# Side-chain swaps in a glyoxalase minibinder

The target, a Dictyobacter glyoxalase or one domain of it: MPLDLYMVGLLPRDMEKSLAFYRQLGLELPADSEGRPHVQVQMKGDITFFLNSMIPLDRQHAQGVVLEFYVRDRAIVEAKYAELTGLGYHSYQAPNFSETINAYFAMINDPDGNIVMLTAD

The starting 91-residue minibinder: SLPPSAQINQYIDEAWFYLGDGKELEKVAKALRQLAKFVKDNPDLTKSQLRQVFDAARLILMFAQAQFGKDKPEVIEIDKAVALVMKALER

Folding the sequences together gives this model.
């Protein structure tokens, strides 16, 4: 079953330094990005890239990455969450449904403390 | 007076600021309600602007619930405000 990457987010220690780096790399960040708590850019392949300074992060134990993978089946979200937490990976958010956004999702921390989201409709 | 992209950014930024602060969560919902009204009142928004609104509102709700719990009254109000945003995005 393929995992479809939907979002890639970074949680910078210094938002302004990250904005400068990604502009220099060649990313077309909005002209008004400086000073903002959240900046996002649409990438090819229907992927959202974002920088966010407001999502809480334990800097001693996390690398500050947010990844969201789409799967097409809620059962896969449940099975992968159970498998990974059963192996000892930390839960960030247990599987749940949001009718408001029409999403069944869970969040798990990877070994570096990054937030990995698994989402189905 | 602000261009549509700047207006969208202002509401999204307010929501993130108050969510990150965590002390005045009712203002997250207020900003999202203002965003929903703006989207509803501006039928000419681009696909890129609508995607920005969708992604931001979705992330705000997901992380508000993860940080503070689905059952906190202020988070329930955020959920309702995001529902208004999603309704406004139905074009």
């Amino acid at each position: 079953m393929p995992l479809d990457l939907y979002m890639v987010g970074l949680l910078p220690r210094d938002m302004e330094k990250s904005l400068a780096f990604y502009r220099q790399l060649g990313l077309e960040l909005p002209a008004d990005s400086e000073g903002r708590p959240h900046v996002q850019v649409q990438m090819k392949g229907d992927i959202t890239f974002f920088l966010n300074s407001m999502i809480p992060l334990d800097r001693q134990h996390a690398q500050g990455v947010v990844l969201e993978f789409y799967v097409r089946d809620r059962a896969i979200v449940e099975a992968k969450y159970a498998e990974l937490t059963g192996l000892g990976y930390h839960s960030y958010q247990a599987p749940n449904f949001s009718e408001t956004i029409n999403a069944y999702f869970a969040m798990i921390n990877d070994p570096d403390g990054n937030i990995v989201m698994l989402t189905a409709d | 007076s602000l261009p549509p992209s700047a207006q969208i950014n202002q509401y999204i930024d307010e929501a993130w600021f108050y969510l990150g602060d965590g002390k005045e969560l009712e203002k997250v919902a207020k900003a999202l309600r203002q965003l929903a009204k703006f989207v509803k009142d501006n039928p000419d928004l681009t696909k890129s602007q609508l995607r920005q609104v969708f992604d931001a509102a979705r992330l705000i709700l997901m992380f508000a619930q993860a940080q503070f719990g689905k059952d906190k009254p202020e988070v329930i109000e955020i959920d309702k405000a995001v529902a208004l945003v999603m309704k406004a995005l139905e074009r």

The site consists of target strands bordered by loops. Binder helix 3 crosses the strands, meeting polar Y6, T48 and E68 and hydrophobic F50, F105 and M117. Helix 1 lies against the target loops carrying R36 and M54, and helix 4 reaches target T100.

All structures and outcomes here are computed, and none has been measured experimentally.

## Design 1: M62->R

Problem: What does M62->R, in helix 3, do to the starting binder?

Solution: Predicted affinity increases. Arginine keeps methionine's contacts with target I101, F105 and M117, adds M107, and takes over the salt bridge to target E68 from binder R58. Its long stem and charged tip plausibly suit a hydrophobic patch beside an acid. This becomes the running best.

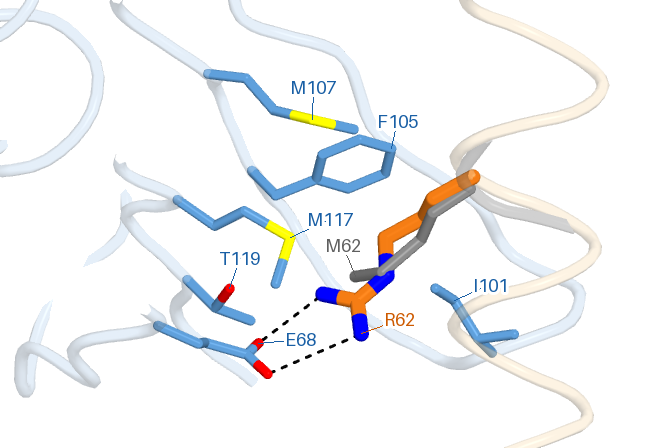
M62->R, with the old side chain gray, the new one orange, and target residues including E68, F105 and M117 blue. Dashes in these pictures mark polar contacts in a single prediction; the text counts only contacts that most of the models share.

## Design 2: W16->F

Problem: How does W16->F fare in helix 1?

Solution: It is predicted to be tolerated, without gain, and is not kept. The smaller ring holds target H38, N52 and I55 but loses P37 and M54. New contacts from binder I12, L19 and G20 may compensate.

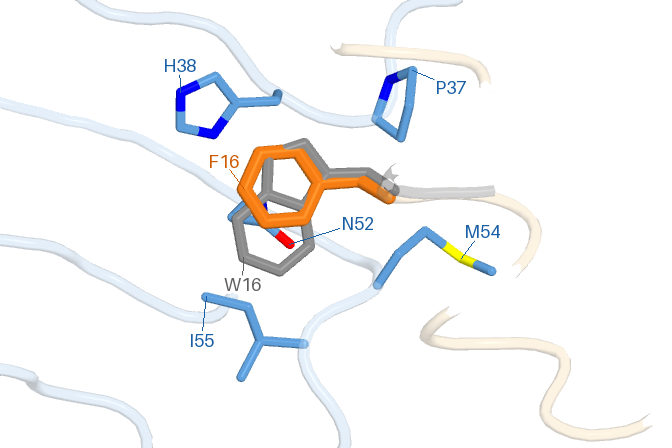
W16->F beside target P37, H38, N52, M54 and I55.

## Design 3: N9->K, A66->E

Problem: What follows from N9->K in helix 1 with A66->E in helix 3?

Solution: Computed binding goes down sharply, and both are dropped. N9 hydrogen-bonds to target D32 and R36, and A66 rests against target Y92. The variant cannot be placed reliably, so repulsion between lysine and target R36, or burial of the glutamate, remains conjecture.

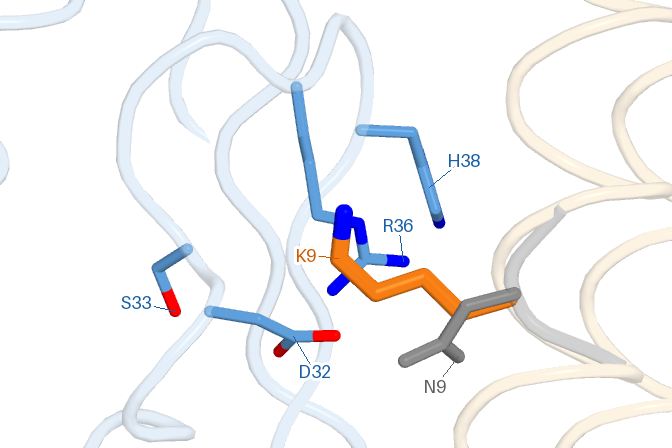
N9->K laid onto the earlier pose, near target D32 and R36.

## Design 4: N9->D, D55->N, F63->I, D79->Y

Problem: How do N9->D, D55->N, F63->I and D79->Y, spread over three helices, compare with the running best?

Solution: They come out far behind in the prediction and are discarded. No dependable pose emerges. The swaps put at risk hydrogen bonds to target D32, R36, Y6, T48 and T100, along with binder F63's hydrophobic packing, but no single cause is isolated.

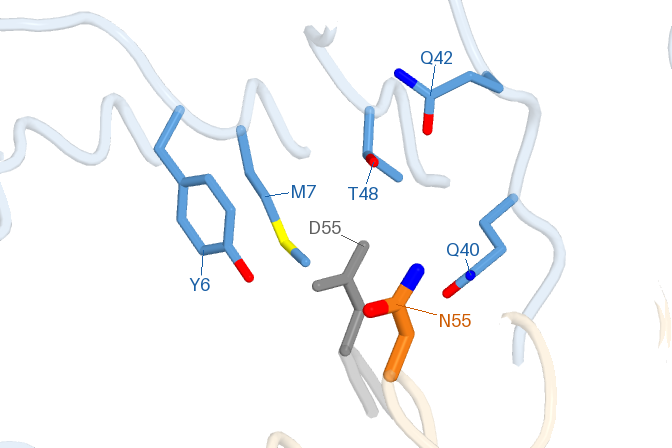
D55->N with target Y6, M7 and T48.

## Design 5: D21->E, Q67->H

Problem: What happens with D21->E in helix 1 and Q67->H in helix 3?

Solution: The design is predicted to bind better and becomes the running best. Histidine keeps glutamine's contact with target P56 and adds L57, while E21 grazes target M54 where D21 has no steady partner. The ring may cover the loop better, though either swap could be responsible.

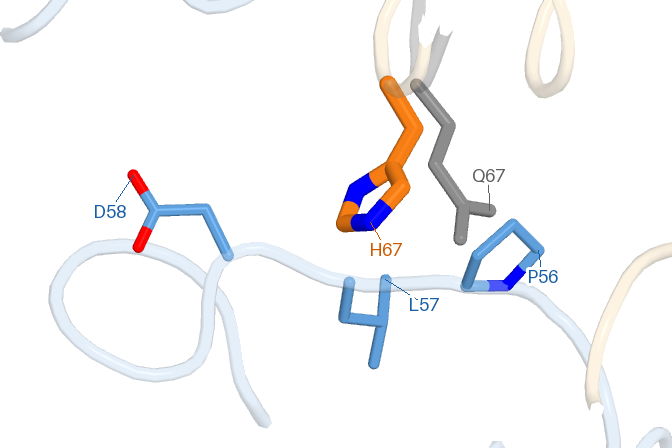
Q67->H beside target P56, L57 and D58.

## Design 6: W16->H, Q52->H

Problem: What is the effect of W16->H in helix 1 plus Q52->H in helix 3?

Solution: Predicted affinity decreases, so neither is kept. H16 hydrogen-bonds to target N52 but gives up tryptophan's contact with I55, while position 52 stays against target Q40. Reduced hydrophobic cover is one possible reason.

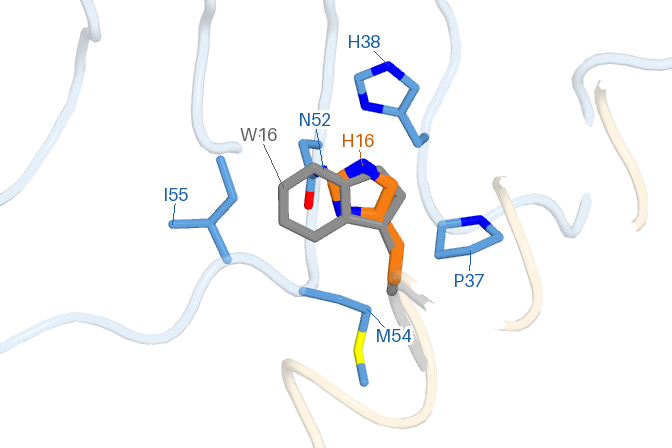
W16->H among target H38, N52 and I55.

## Design 7: L59->F, F63->T, Q65->D, V82->I

Problem: Where do L59->F, F63->T and Q65->D in helix 3, with V82->I in helix 4, leave the binder?

Solution: It falls far behind in the prediction, and the running best stands. F59 reaches target I55, V66 and M117 but leaves M7. T63 loses phenylalanine's contacts with target V66, Y92, M107 and I115, possibly leaving a hydrophobic hollow underfilled. Positions 65 and 82 keep their partners.

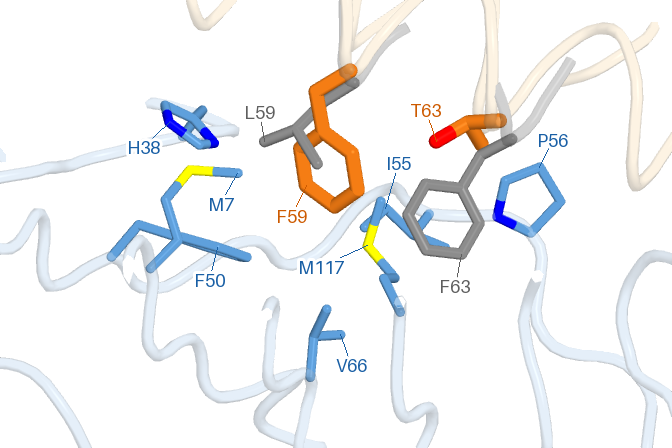
L59->F and F63->T with target M7, F50, I55 and V66.

## Design 8: A66->L

Problem: Does A66->L in helix 3 change the prediction?

Solution: Computed binding stays about level, so alanine remains. Leucine touches target Q93 as well as Y92, but binder F63 loses target V66 and Y92, and binder H67 loses target L57. The extra bulk seems to trade one contact for another.

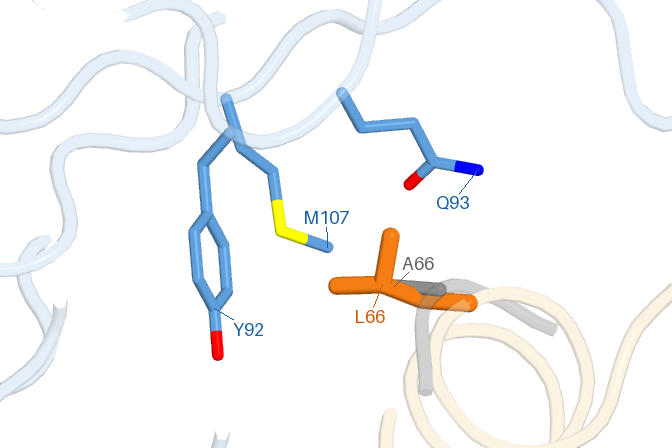
A66->L near target Y92, Q93 and M107.

## Design 9: E21->F, D55->L, L59->I, M86->N

Problem: What results from E21->F, D55->L, L59->I and M86->N, across helices 1, 3 and 4?

Solution: The set is predicted to be severely damaging and is dropped. Its binding geometry is uncertain. Leucine cannot reproduce D55's hydrogen bonds to target Y6 and T48, and isoleucine may fit target M7 and F50 less well than L59. The other two positions start with only glancing contacts.

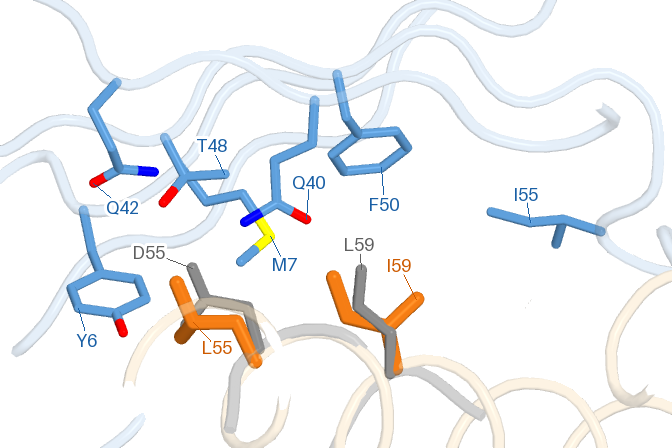
D55->L and L59->I overlaid on the earlier pose, with target Y6, M7, T48 and F50.

## Design 10: W16->Y, E21->M

Problem: How does helix 1 respond to W16->Y and E21->M?

Solution: Predicted affinity is essentially unchanged, and neither is adopted. Tyrosine meets the same target residues as tryptophan, P37, H38, N52 and I55, suggesting that either ring serves. Position 21 still only brushes target M54.

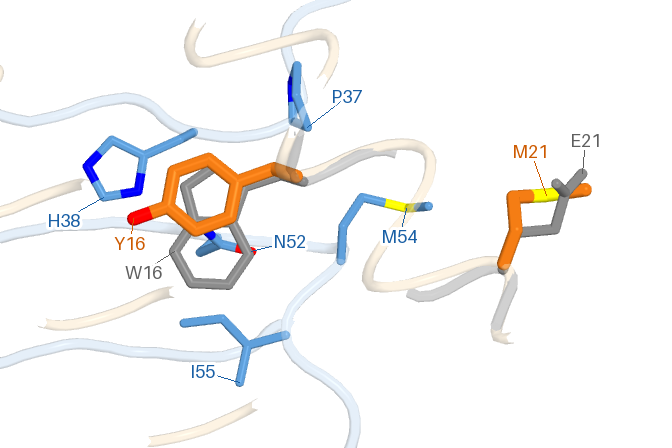
W16->Y and E21->M beside target H38, M54 and I55.

## Design 11: D13->N, Q52->N, L59->F, R62->K

Problem: What comes of D13->N in helix 1 with Q52->N, L59->F and R62->K in helix 3?

Solution: The design is predicted to bind far worse and is set aside. Neutral asparagine cannot retain D13's salt bridge to target R36, and contacts with target Q40, F50 and E68 may also suffer. Without a trustworthy pose, the cause stays open.

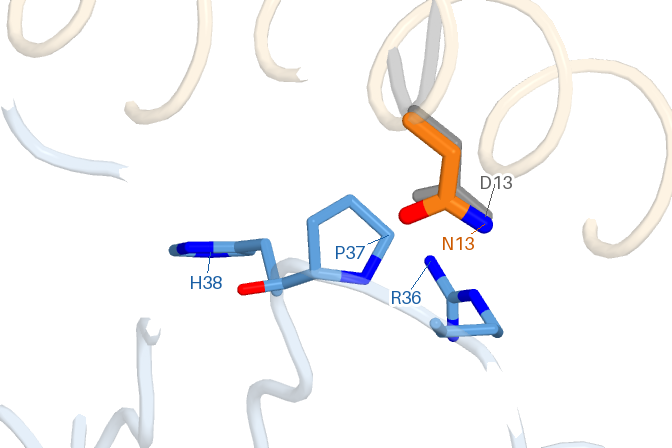
D13->N superimposed on the earlier pose, near target R36 and P37.

## Design 12: R58->K, Q65->R, H67->F, A83->L

Problem: How do R58->K, Q65->R and H67->F in helix 3 fare with A83->L in helix 4?

Solution: Computed binding goes down steeply, and none is kept. K58 preserves arginine's contacts with target Y70 and I101, R65 gains a hydrogen bond to target N96, L83 settles against target T100, and F67 loses target L57. These modest changes do not explain so large a drop.

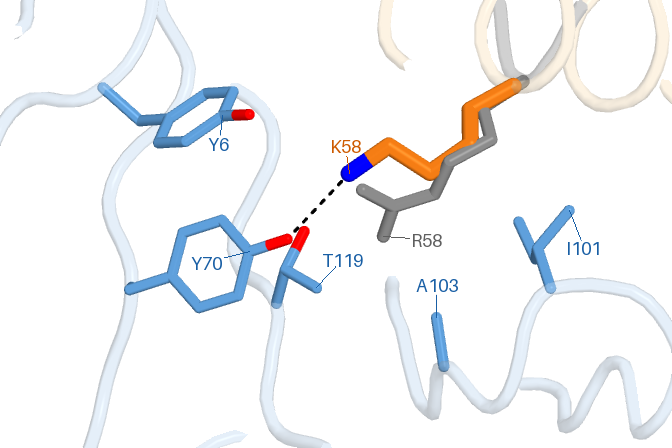
R58->K with target Y70 and I101.

## Design 13: R62->M

Problem: What does R62->M, restoring the original helix 3 residue, do?

Solution: Predicted affinity decreases greatly, so arginine stays. Methionine still lies against target I101, F105 and M117 but cannot pair with E68. Binder R58 resumes that salt bridge, which apparently does not make up for a nonpolar residue at 62.

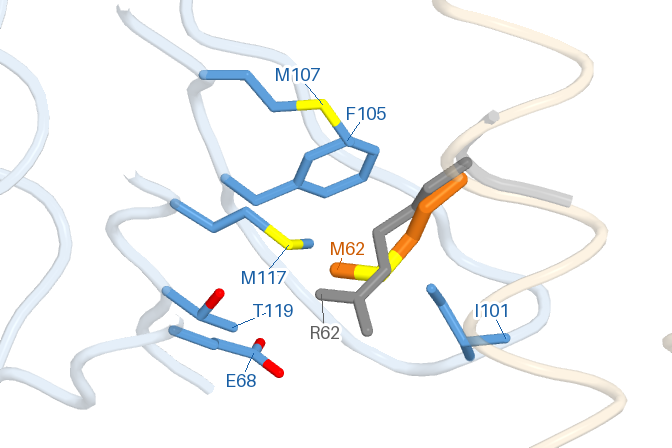
R62->M among target E68, I101, F105 and M117.

## Design 14: Q10->K, W16->F, F54->Y, A66->L

Problem: What happens when Q10->K and W16->F in helix 1 join F54->Y and A66->L in helix 3?

Solution: The combination is predicted to be advantageous and becomes the running best. Position 10 still has no steady partner, F16 loses target P37, Y54 skims target Y70 as well as Y6, and L66 adds target Q93. Elsewhere, binder I12, K70 and M86 gain contacts while F63 loses some. W16->F and A66->L are each neutral alone in earlier designs, so the gain may come from the other swaps or from their interplay.

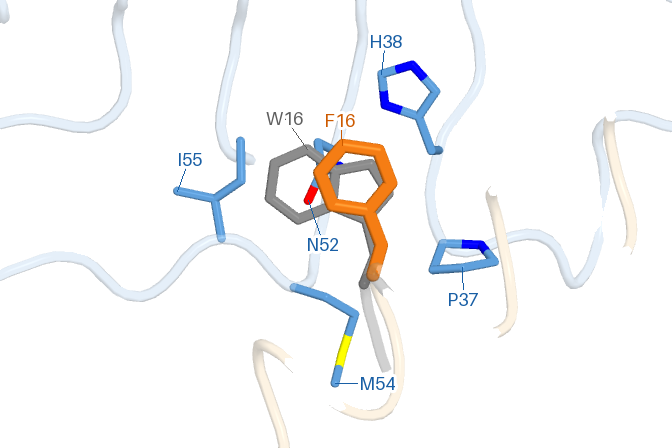
W16->F with target P37, H38, N52 and I55.

## Design 15: F17->L, R51->V, R62->L, L66->M

Problem: What is the outcome of F17->L in helix 1 with R51->V, R62->L and L66->M in helix 3?

Solution: This design comes out behind in the prediction and is dropped. V51 forfeits arginine's salt bridge to target D46 and hydrogen bonds to Y6 and T48, while L62 loses target E68 and T119. L17 adds target P37, and M66 exchanges target Q93 for M107. The polar losses probably outweigh the new packing.

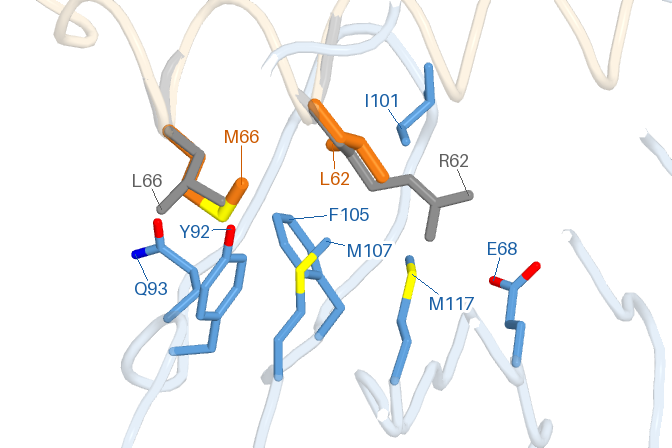
R62->L and L66->M near target E68, Y92 and M107.

## Design 16: R62->H

Problem: How does R62->H in helix 3 compare with the running best?

Solution: It is predicted to bind about equally well, and arginine is retained. Histidine touches target F105, M107 and M117 without arginine's bonds to E68 and T119, while binder R58 pairs with target E68. A salt bridge from position 62 itself therefore appears dispensable.

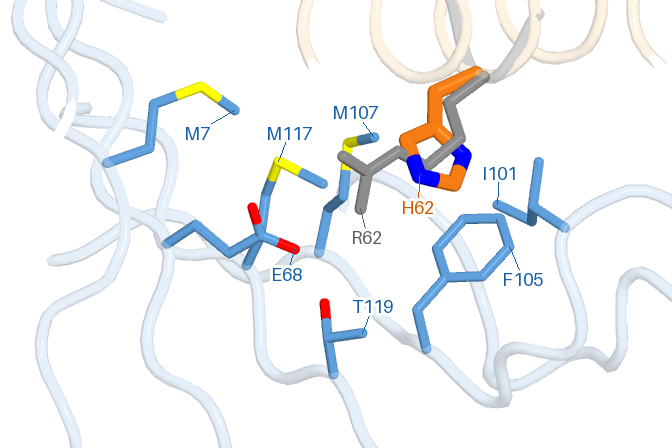
R62->H among target E68, F105, M107 and M117.

## What this target wants

Design 14 is the best overall and is predicted to bind far better than the start. It carries Q10->K, W16->F, D21->E, F54->Y, M62->R, A66->L and Q67->H.

Its sequence: SLPPSAQINKYIDEAFFYLGEGKELEKVAKALRQLAKFVKDNPDLTKSQLRQVYDAARLILRFAQLHFGKDKPEVIEIDKAVALVMKALER

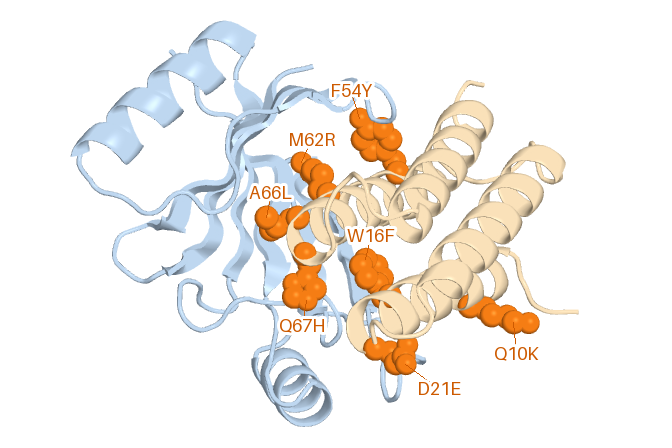
The final complex, target pale blue and binder pale orange, with side chains that differ from the start as orange spheres.

The predictions favor a side chain at binder position 62 that combines packing with polarity beside target E68. Arginine beats methionine in single swaps, and histidine matches arginine. At 16, tryptophan, phenylalanine and tyrosine all serve against target H38 and I55, while 66 accepts alanine or leucine.

Other preferences rest on grouped swaps and are less certain. The predictions favor keeping R51 and D55 for target Y6, D46 and T48, N9 and D13 for target R36, and hydrophobic L59 and F63 for target F50, I55 and M107. They also favor E21 together with H67 by the target loop carrying M54 and P56. They disfavor combinations that strip the polar anchors, shrink F63, or put charges at 9 and 66.